Substitutions in a minibinder against a Streptomyces nuclear transport factor 2 family protein

The starting design was a helical minibinder of 64 residues, set against a nuclear transport factor 2 family protein from Streptomyces through its first and third helices and both terminal loops. All structures and binding effects described here were computed, not measured.

Target sequence: MTGHATGERLGTGLTDPAVLYTQVQQFYAHQIALLDDLRAEEFAATFTVAGIFTPSPATPPLHGRAAIAAALRAAHERKFGTEPVRRRHWFTMLRVDSGPAGTLRTRCSTLVAVTRPWDPNPVIGPSAVVEDVLVHGDDGTLFTLERRVTPDHLSF

Starting design: MNYENLDKYSDEELEEYAEEQYEMNKKVGDPEEMKELREKLAKAKSPKEKLEILLDFADRYSNF

Here is the predicted structure of the unmutated complex.
């Protein structure tokens, strides 16, 4: 990558869009693996301390890491209990735009597949749009400040 | 509300949470789904059971 050819201002608040895109993809790869593996506290820690997650229009916004982790564990327990399942979230068609105050605004399409032992055919849940606000921490790592999920069948 | 420990709440609190959750579910459920939901709620034996039914319905639509 030659992303520093025009980069004499990279340290002053301008970042190559291709570099940002790659950083966001790596962040989601990490965050979604935690989610799929039910590492609820680690998943919640990828949000800012006051982060807000709205996983559907039927769920009140979850404020803060403790609420996010508790809701994830409780929802999985209600849906699956101890049943062996493999959840797989696909975040795709990523778009990254600049937001106010140095934030990033992202948009993905998502599907969630649930696979059961010895059955190669997953059940696919409703498709959805995920809209995030991301921020950089002091060391440049990304955190989710806000996530809002809207299933496609509810957005006509 | 602490989604992992509903037993800590009084029946009055659980009924209030259930009412709030029902209104949220109306945003996502089609009429047939809401009819089925109301039928399940009519059979519930406690405010805790009502809330659990309502949360299970909402889980269909959440990205967890």
């Amino acid at each position: 990558m030659t992303g520093h050819a025009t980069g004499e201002r990279l340290g002053t608040g301008l970042t190559d869009p291709a570099v940002l895109y790659t950083q966001v993809q790596q962040f989601y790869a990490h965050q979604i693996a935690l989610l799929d593996d039910l590492r609820a506290e680690e998943f919640a820690a990828t949000f800012t301390v006051a982060g807000i997650f709205t996983p559907s229009p039927a769920t009140p916004p979850l404020h803060g890491r403790a609420a996010i982790a508790a809701a994830l564990r409780a929802a999985h327990e209600r849906k699956f209990g101890t049943e062996p399942v493999r959840r797989r979230h696909w975040f795709t068609m990523l778009r990254v735009d600049s937001g106010p105050a140095g934030t990033l605004r992202t948009r993905c399409s998502t599907l969630v597949a649930v696979t059961r032992p010895w059955d190669p055919n997953p059940v696919i849940g409703p498709s959805a749009v995920v809209e995030d606000v991301l921020v950089h921490g002091d060391d440049g790592t990304l955190f989710t400040l806000e996530r809002r999920v809207t299933p496609d069948h509810l957005s006509f | 509300m602490n989604y992992e420990n509903l037993d800590k709440y009084s029946d009055e609190e659980l009924e209030e949470y259930a009412e709030e959750q029902y209104e949220m579910n109306k945003k996502v459920g089609d009429p047939e789904e809401m009819k089925e939901l109301r039928e399940k709620l009519a059979k519930a034996k406690s405010p805790k059971e009502k809330l659990e039914i309502l949360l299970d319905f909402a889980d269909r639509y959440s990205n967890f």

The binder's N-terminal loop met the target helix bearing A70 and R73, and its first helix lay along the target loop from P57 to P60. Its third helix reached target R78, while its C-terminal F64 sat among nonpolar target side chains. Each round was compared with the best design up to that point, called the parent sequence.

Round 1 changed E to R at position 4 and K to F at position 27. Binder E4 had rested on target A70 and formed a salt bridge with R73, while K27 only grazed target P57 and L154. Grafting the pair onto the parent sequence greatly loosened its predicted grip. No reliable pose emerged, although repulsion between the new arginine and target R73 was a plausible contributor.

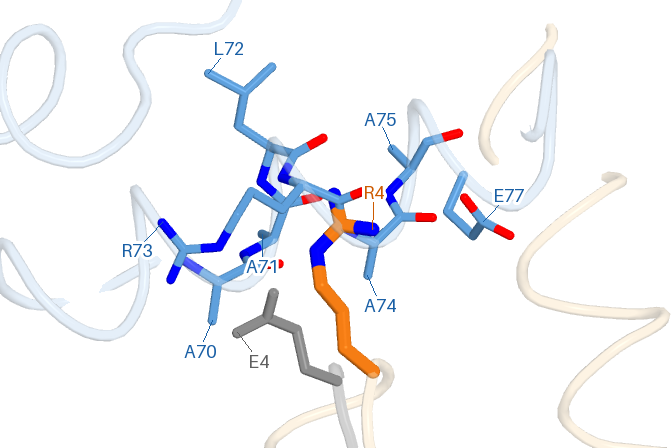
E to R at position 4, overlaid on the parent's pose near target A70 and R73, with the old side chain gray, the new one orange and target residues blue. Only one of the repeated predictions is pictured each time, with dashes for its possible hydrogen bonds; some don't hold up in repeat predictions, and the text doesn't count them.

Round 2 changed L to I at position 55, where the leucine had leaned against target R78. With isoleucine in place, the binder was predicted to fall far short of the parent sequence. Its placement was uncertain. Branching nearer the backbone may have suited the helix or its packing poorly.

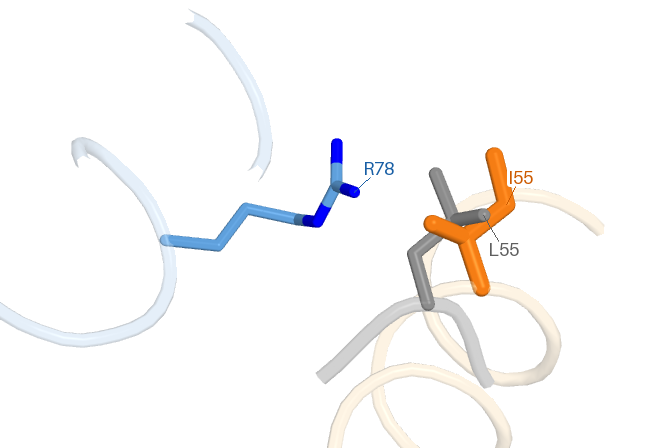
L to I at position 55, beside target R78.

Round 3 changed M to R at position 24 and A to L at position 58. The methionine had covered target A58, T59 and P60, and the alanine had lightly brushed target A58. In simulations, the variant was predicted to bind far less favorably than the parent sequence. No dependable complex resulted, perhaps because this close approach left little room for charge or bulk.

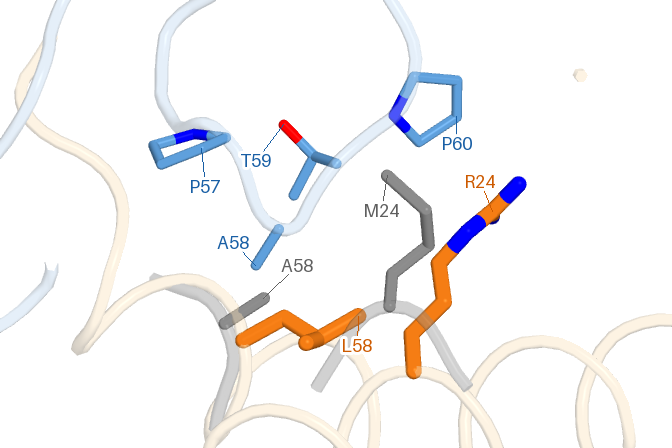
M to R at position 24 and A to L at position 58, with target P57 through P60.

Round 4 changed Y to V at position 3, whose ring had lain against target L62 and A71. The predicted effect on binding was unfavorable. Valine touched target A74 instead, probably being too short to reach the ring's partners.

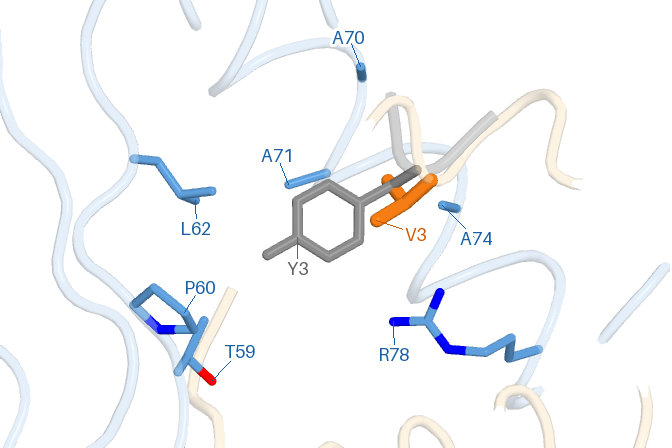
Y to V at position 3, with target L62, A71 and A74.

Round 5 changed E to R at position 4 and S to D at position 62. The glutamate had engaged target A70 and R73, and the serine target P55. For this variant, predicted affinity declined sharply. The pose shifted, and binder R4 found no lasting partner. Binder D62 kept the P55 contact and formed salt bridges with target R78 and K79, which apparently could not offset the losses elsewhere.

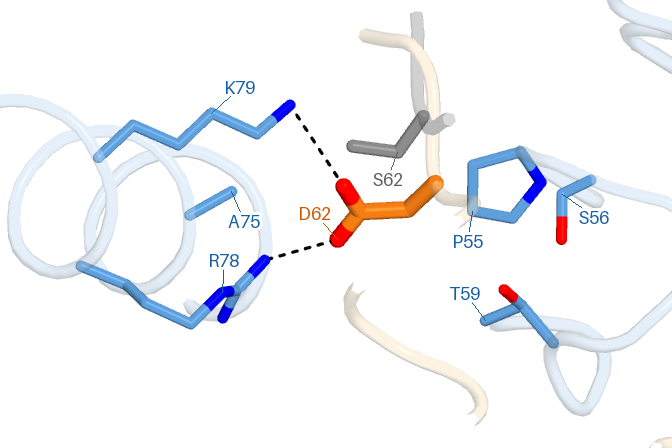
S to D at position 62, with target P55, R78 and K79.

Round 6 changed Y to I at position 3 and K to H at position 27. The tyrosine had contacted target L62 and A71, while the lysine skirted target P57 and L154. Introducing both greatly weakened the modelled grip. The binder could not be placed reliably, but round 4 suggested that losing the ring contributed.

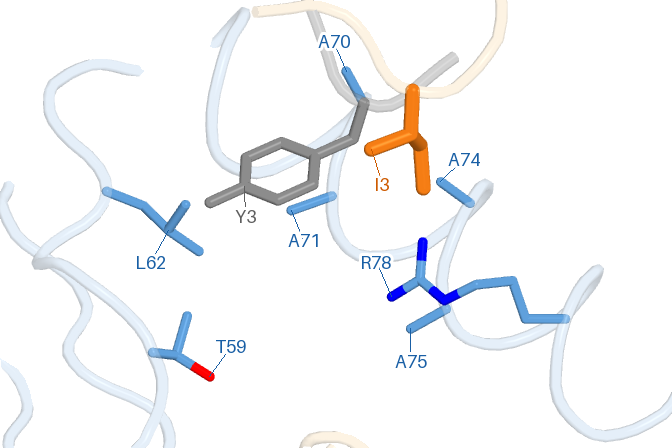
Y to I at position 3, overlaid on the parent's pose near target L62 and A71.

Round 7 changed K to S at position 27, at the interface rim, and V to L at position 28, which had nestled against target P57, A58 and L154. With these in place, the binder was predicted to underperform the parent sequence by a wide margin. Its pose was unresolved, and crowding by leucine was one possible cause.

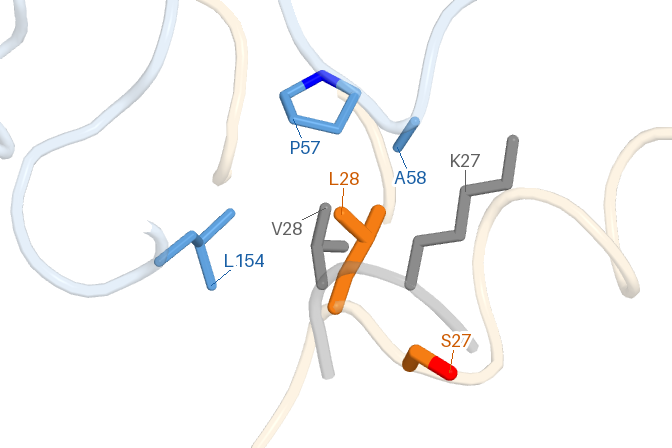
K to S at position 27 and V to L at position 28, overlaid on the parent's pose near target P57, A58 and L154.

Round 8 changed V to I at position 28 and L to I at position 55. The valine had touched target P57, A58 and L154, and the leucine target R78. Computed binding was much less favorable than for the parent sequence, with no trustworthy pose. The substitution at 55 had done this alone, so the effect at 28 remained unknown.

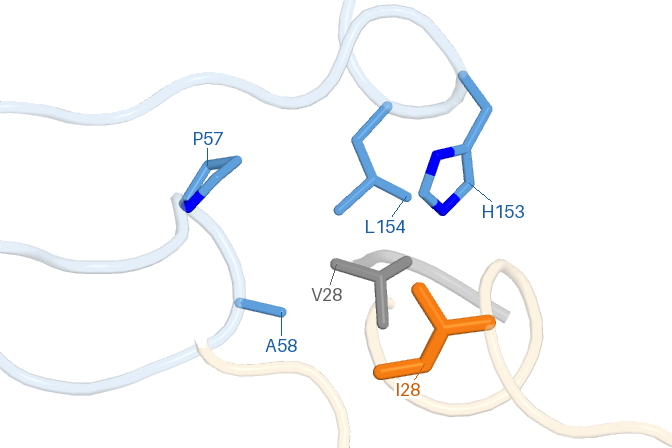
V to I at position 28, with target P57, A58 and L154.

Round 9 changed L to Y at position 55 and D to Y at position 56. Both old residues had met target R78, the aspartate only faintly. The computed effect on binding was strongly unfavorable. No clear arrangement emerged, and two adjacent rings may have been too bulky there.

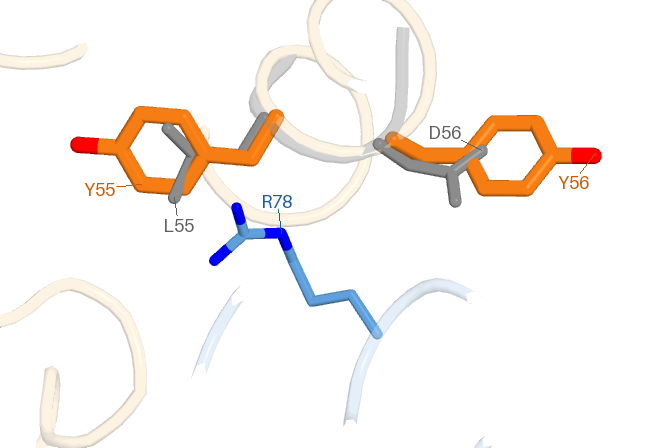
L to Y at position 55 and D to Y at position 56, overlaid on the parent's pose beside target R78.

Round 10 changed L to D at position 55 and Y to R at position 61, which had rested on target R78 and H153, respectively. Predicted affinity dropped steeply, and the pose was indeterminate. Aspartate might in principle have paired with R78, but replacing two packing residues with charges probably cost more.

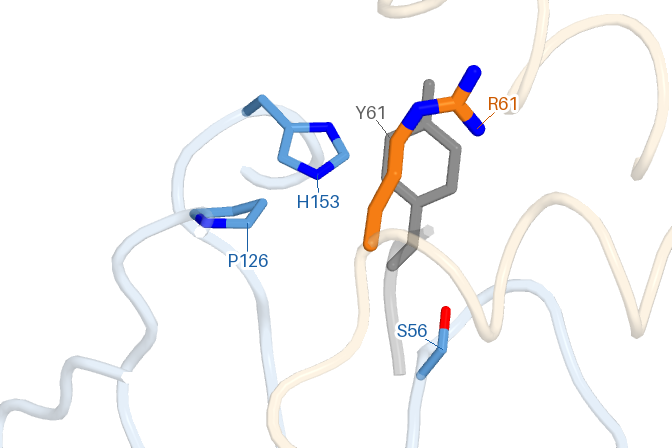
Y to R at position 61, with target S56, P126 and H153.

Round 11 changed V to F at position 28 and D to E at position 56. The valine had adjoined target P57, A58 and L154, and the aspartate had scarcely reached target R78. Adding both to the parent sequence severely loosened its predicted grip. No reliable contacts could be assigned, though the large ring seemed the likelier obstacle.

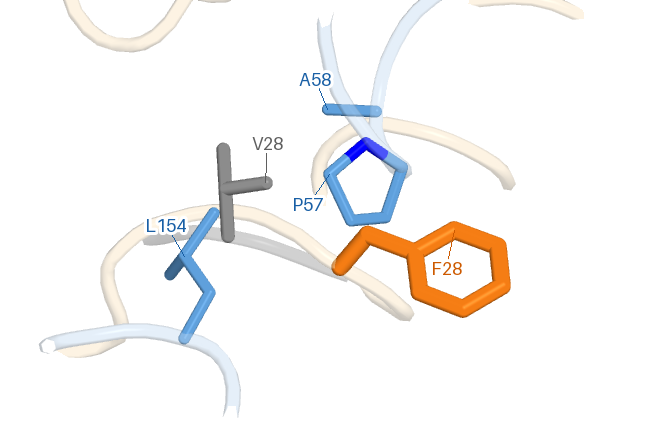
V to F at position 28, with target P57, A58 and L154.

Round 12 changed N to W at position 63. The asparagine had touched target V149 and shared a backbone hydrogen bond with target P55. With tryptophan in place, the binder was predicted to outbind the parent sequence, and it became the new parent. Binder W63 kept both interactions, added packing against target L35, F53, H89, F91, V130 and R147, and hydrogen-bonded to target T110 and, through its backbone, H89. Filling this largely hydrophobic pocket probably explained the gain.

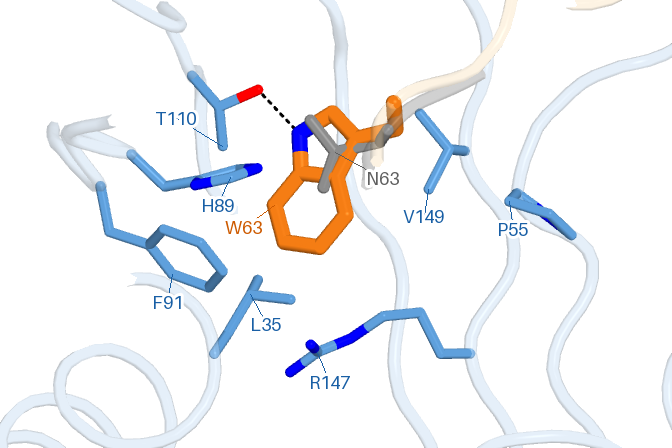
N to W at position 63, with target L35, H89, F91, T110 and V149.

Round 13 changed Y to L at position 3 and F to E at position 64. Both rings had contacted target L62 and A71, and the phenylalanine also target F53, P55, L72 and A75. From simulations of the complex, the variant was expected to bind far less favorably than the parent sequence. Binder L3 retained only A71. Binder E64 kept L72 and a backbone hydrogen bond to target R87, and gained a salt bridge with target K79, likely a poor exchange for the lost nonpolar packing.

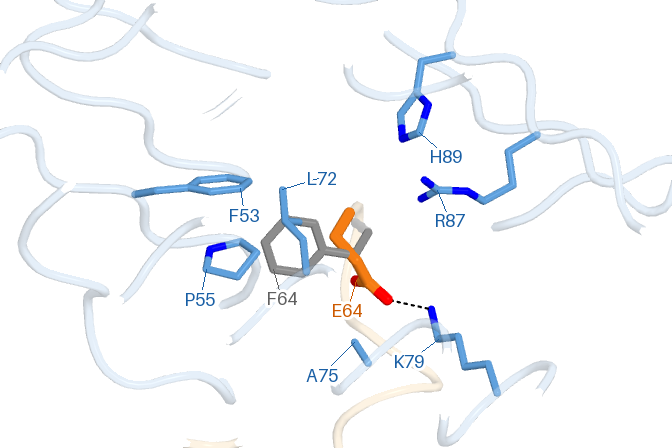
F to E at position 64, with target F53, L72, K79 and R87.

Round 14 changed N to D at position 2, which had made only glancing contact with target A70. The predicted effect on binding was about neutral, and the parent sequence was retained. Aspartate remained equally peripheral, presumably leaving its charge little to act on.

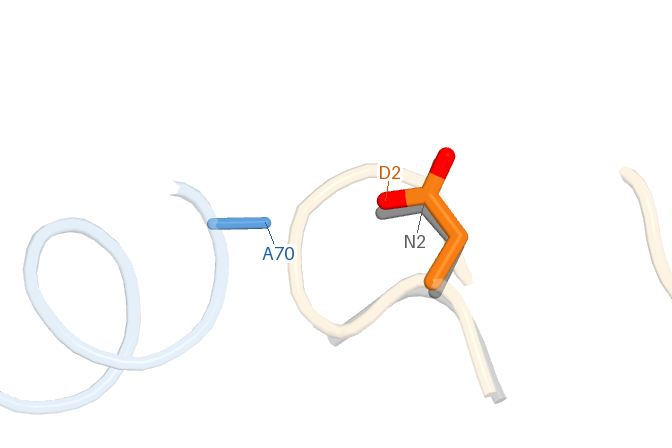
N to D at position 2, beside target A70.

Round 15 changed Q to I at position 21 and Y to I at position 61. The glutamine had hydrogen-bonded to the backbone of target A58, and the tyrosine had lain against target H153. Predicted affinity improved, and both substitutions were carried forward. Binder I21 and E20 now met target P60, while I61 reached target S56, P57 and A58 as well as H153. Binder N25 took over the hydrogen bond to target A58. Broader packing along this proline-rich loop likely helped, although neither substitution was tested alone.

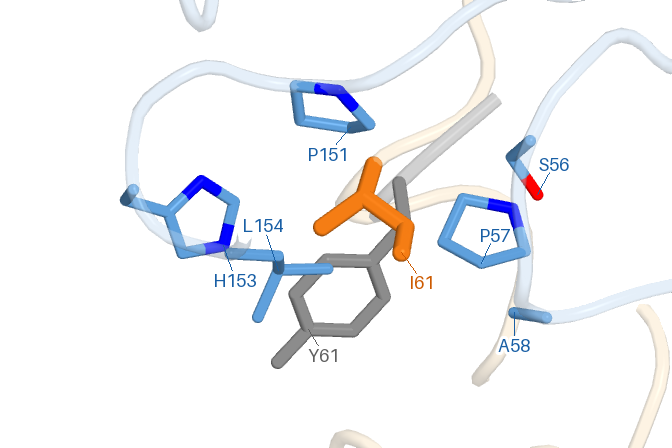
Y to I at position 61, with target S56, P57, A58 and H153.

Round 16 changed E to P at position 20 and V to H at position 28. The glutamate had touched target P60, and the valine target P57 and L154. Grafting these onto the parent sequence greatly weakened its computed grip, leaving no credible pose. Proline may have disrupted the first helix, and histidine, like every replacement tried at 28, was larger than valine.

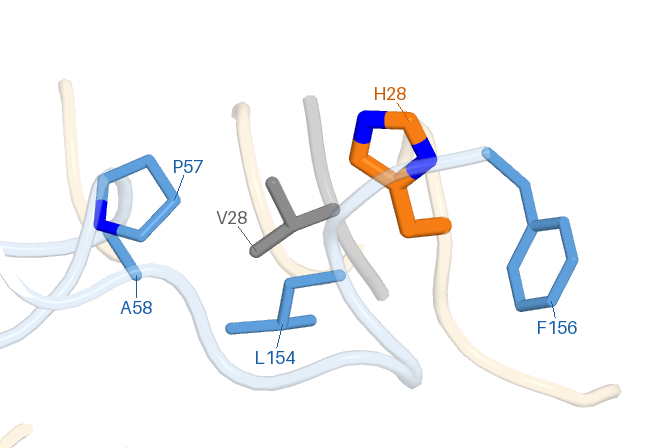
V to H at position 28, with target P57, A58 and L154.

Round 17 changed E to M at position 20 and L to F at position 55, which had contacted target P60 and R78, respectively. With both in place, the binder was predicted to trail far behind the parent sequence. Its position was uncertain, but the result fitted a specific preference for leucine at 55.

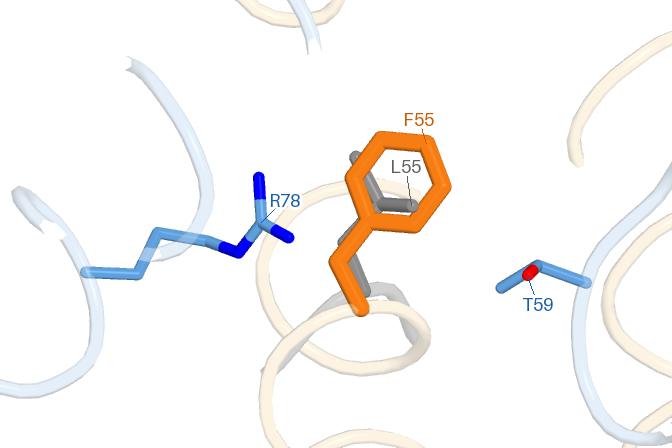
L to F at position 55, overlaid on the parent's pose near target T59 and R78.

Round 18 changed S to N at position 62 and W to P at position 63. The serine had only brushed target P55, S56 and K79, whereas the tryptophan had filled the pocket around target F91, V130 and V149. In simulations, the variant was predicted to bind more favorably than the parent sequence, which it replaced. The backbones of binder N62 and P63 hydrogen-bonded to target K79 and H89, respectively, and P63 touched V149. Binder F64 left target P55, L62 and A71 for F91, V130 and V149. The pair may have shaped the tail so that phenylalanine could take over the pocket, though their contributions were not separated.

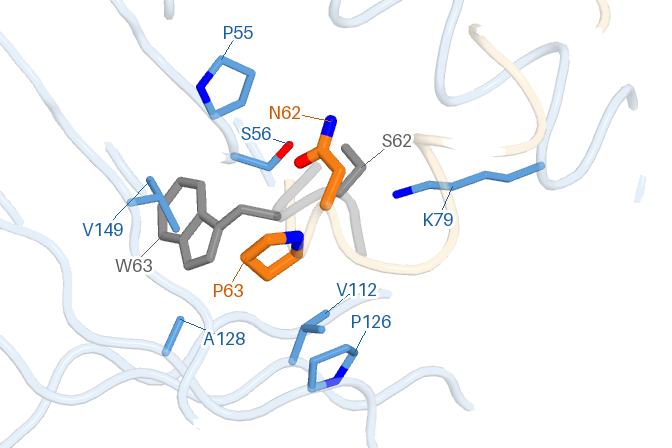
S to N at position 62 and W to P at position 63, with target P55, K79 and V149.

The round 18 design was the best overall and was predicted to bind far better than the start, from which it differed by I21, I61, N62 and P63.

Final design: MNYENLDKYSDEELEEYAEEIYEMNKKVGDPEEMKELREKLAKAKSPKEKLEILLDFADRINPF

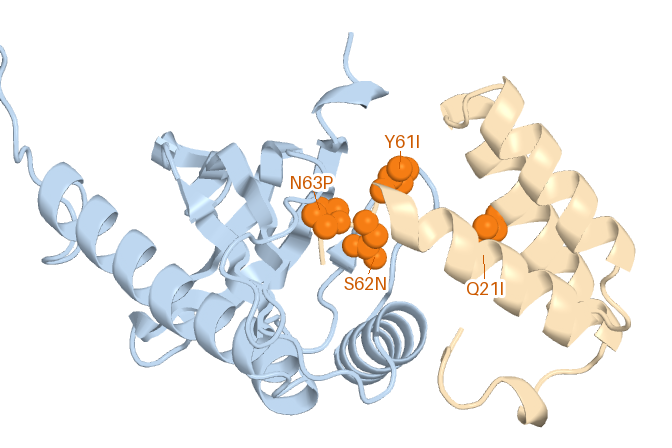
The whole final complex, with the target pale blue, the binder pale orange and side chains that differ from the start as orange spheres.

Overall, the predictions favored an aromatic side chain from the binder's tail in the target pocket lined by L35, F53, F91, V130 and V149. Binder W63 could supply it, but the best design used F64, following N62 and P63, with backbone hydrogen bonds to target K79, H89 and R87. Along target S56 to P60, they favored nonpolar packing by binder I21, M24, V28 and I61, with a small alanine at 58 and a hydrogen bond from N25. They also favored keeping tyrosine at 3 against target L62 and A71, leucine at 55 against target R78, and the salt bridges from binder E4 and D59 to target R73 and R78. They argued against smaller aliphatic residues at 3 and even isoleucine at 55. On the weaker evidence of paired substitutions, they also argued against added bulk at 28, arginine at 4, proline within the first helix, and charges in place of nonpolar contacts.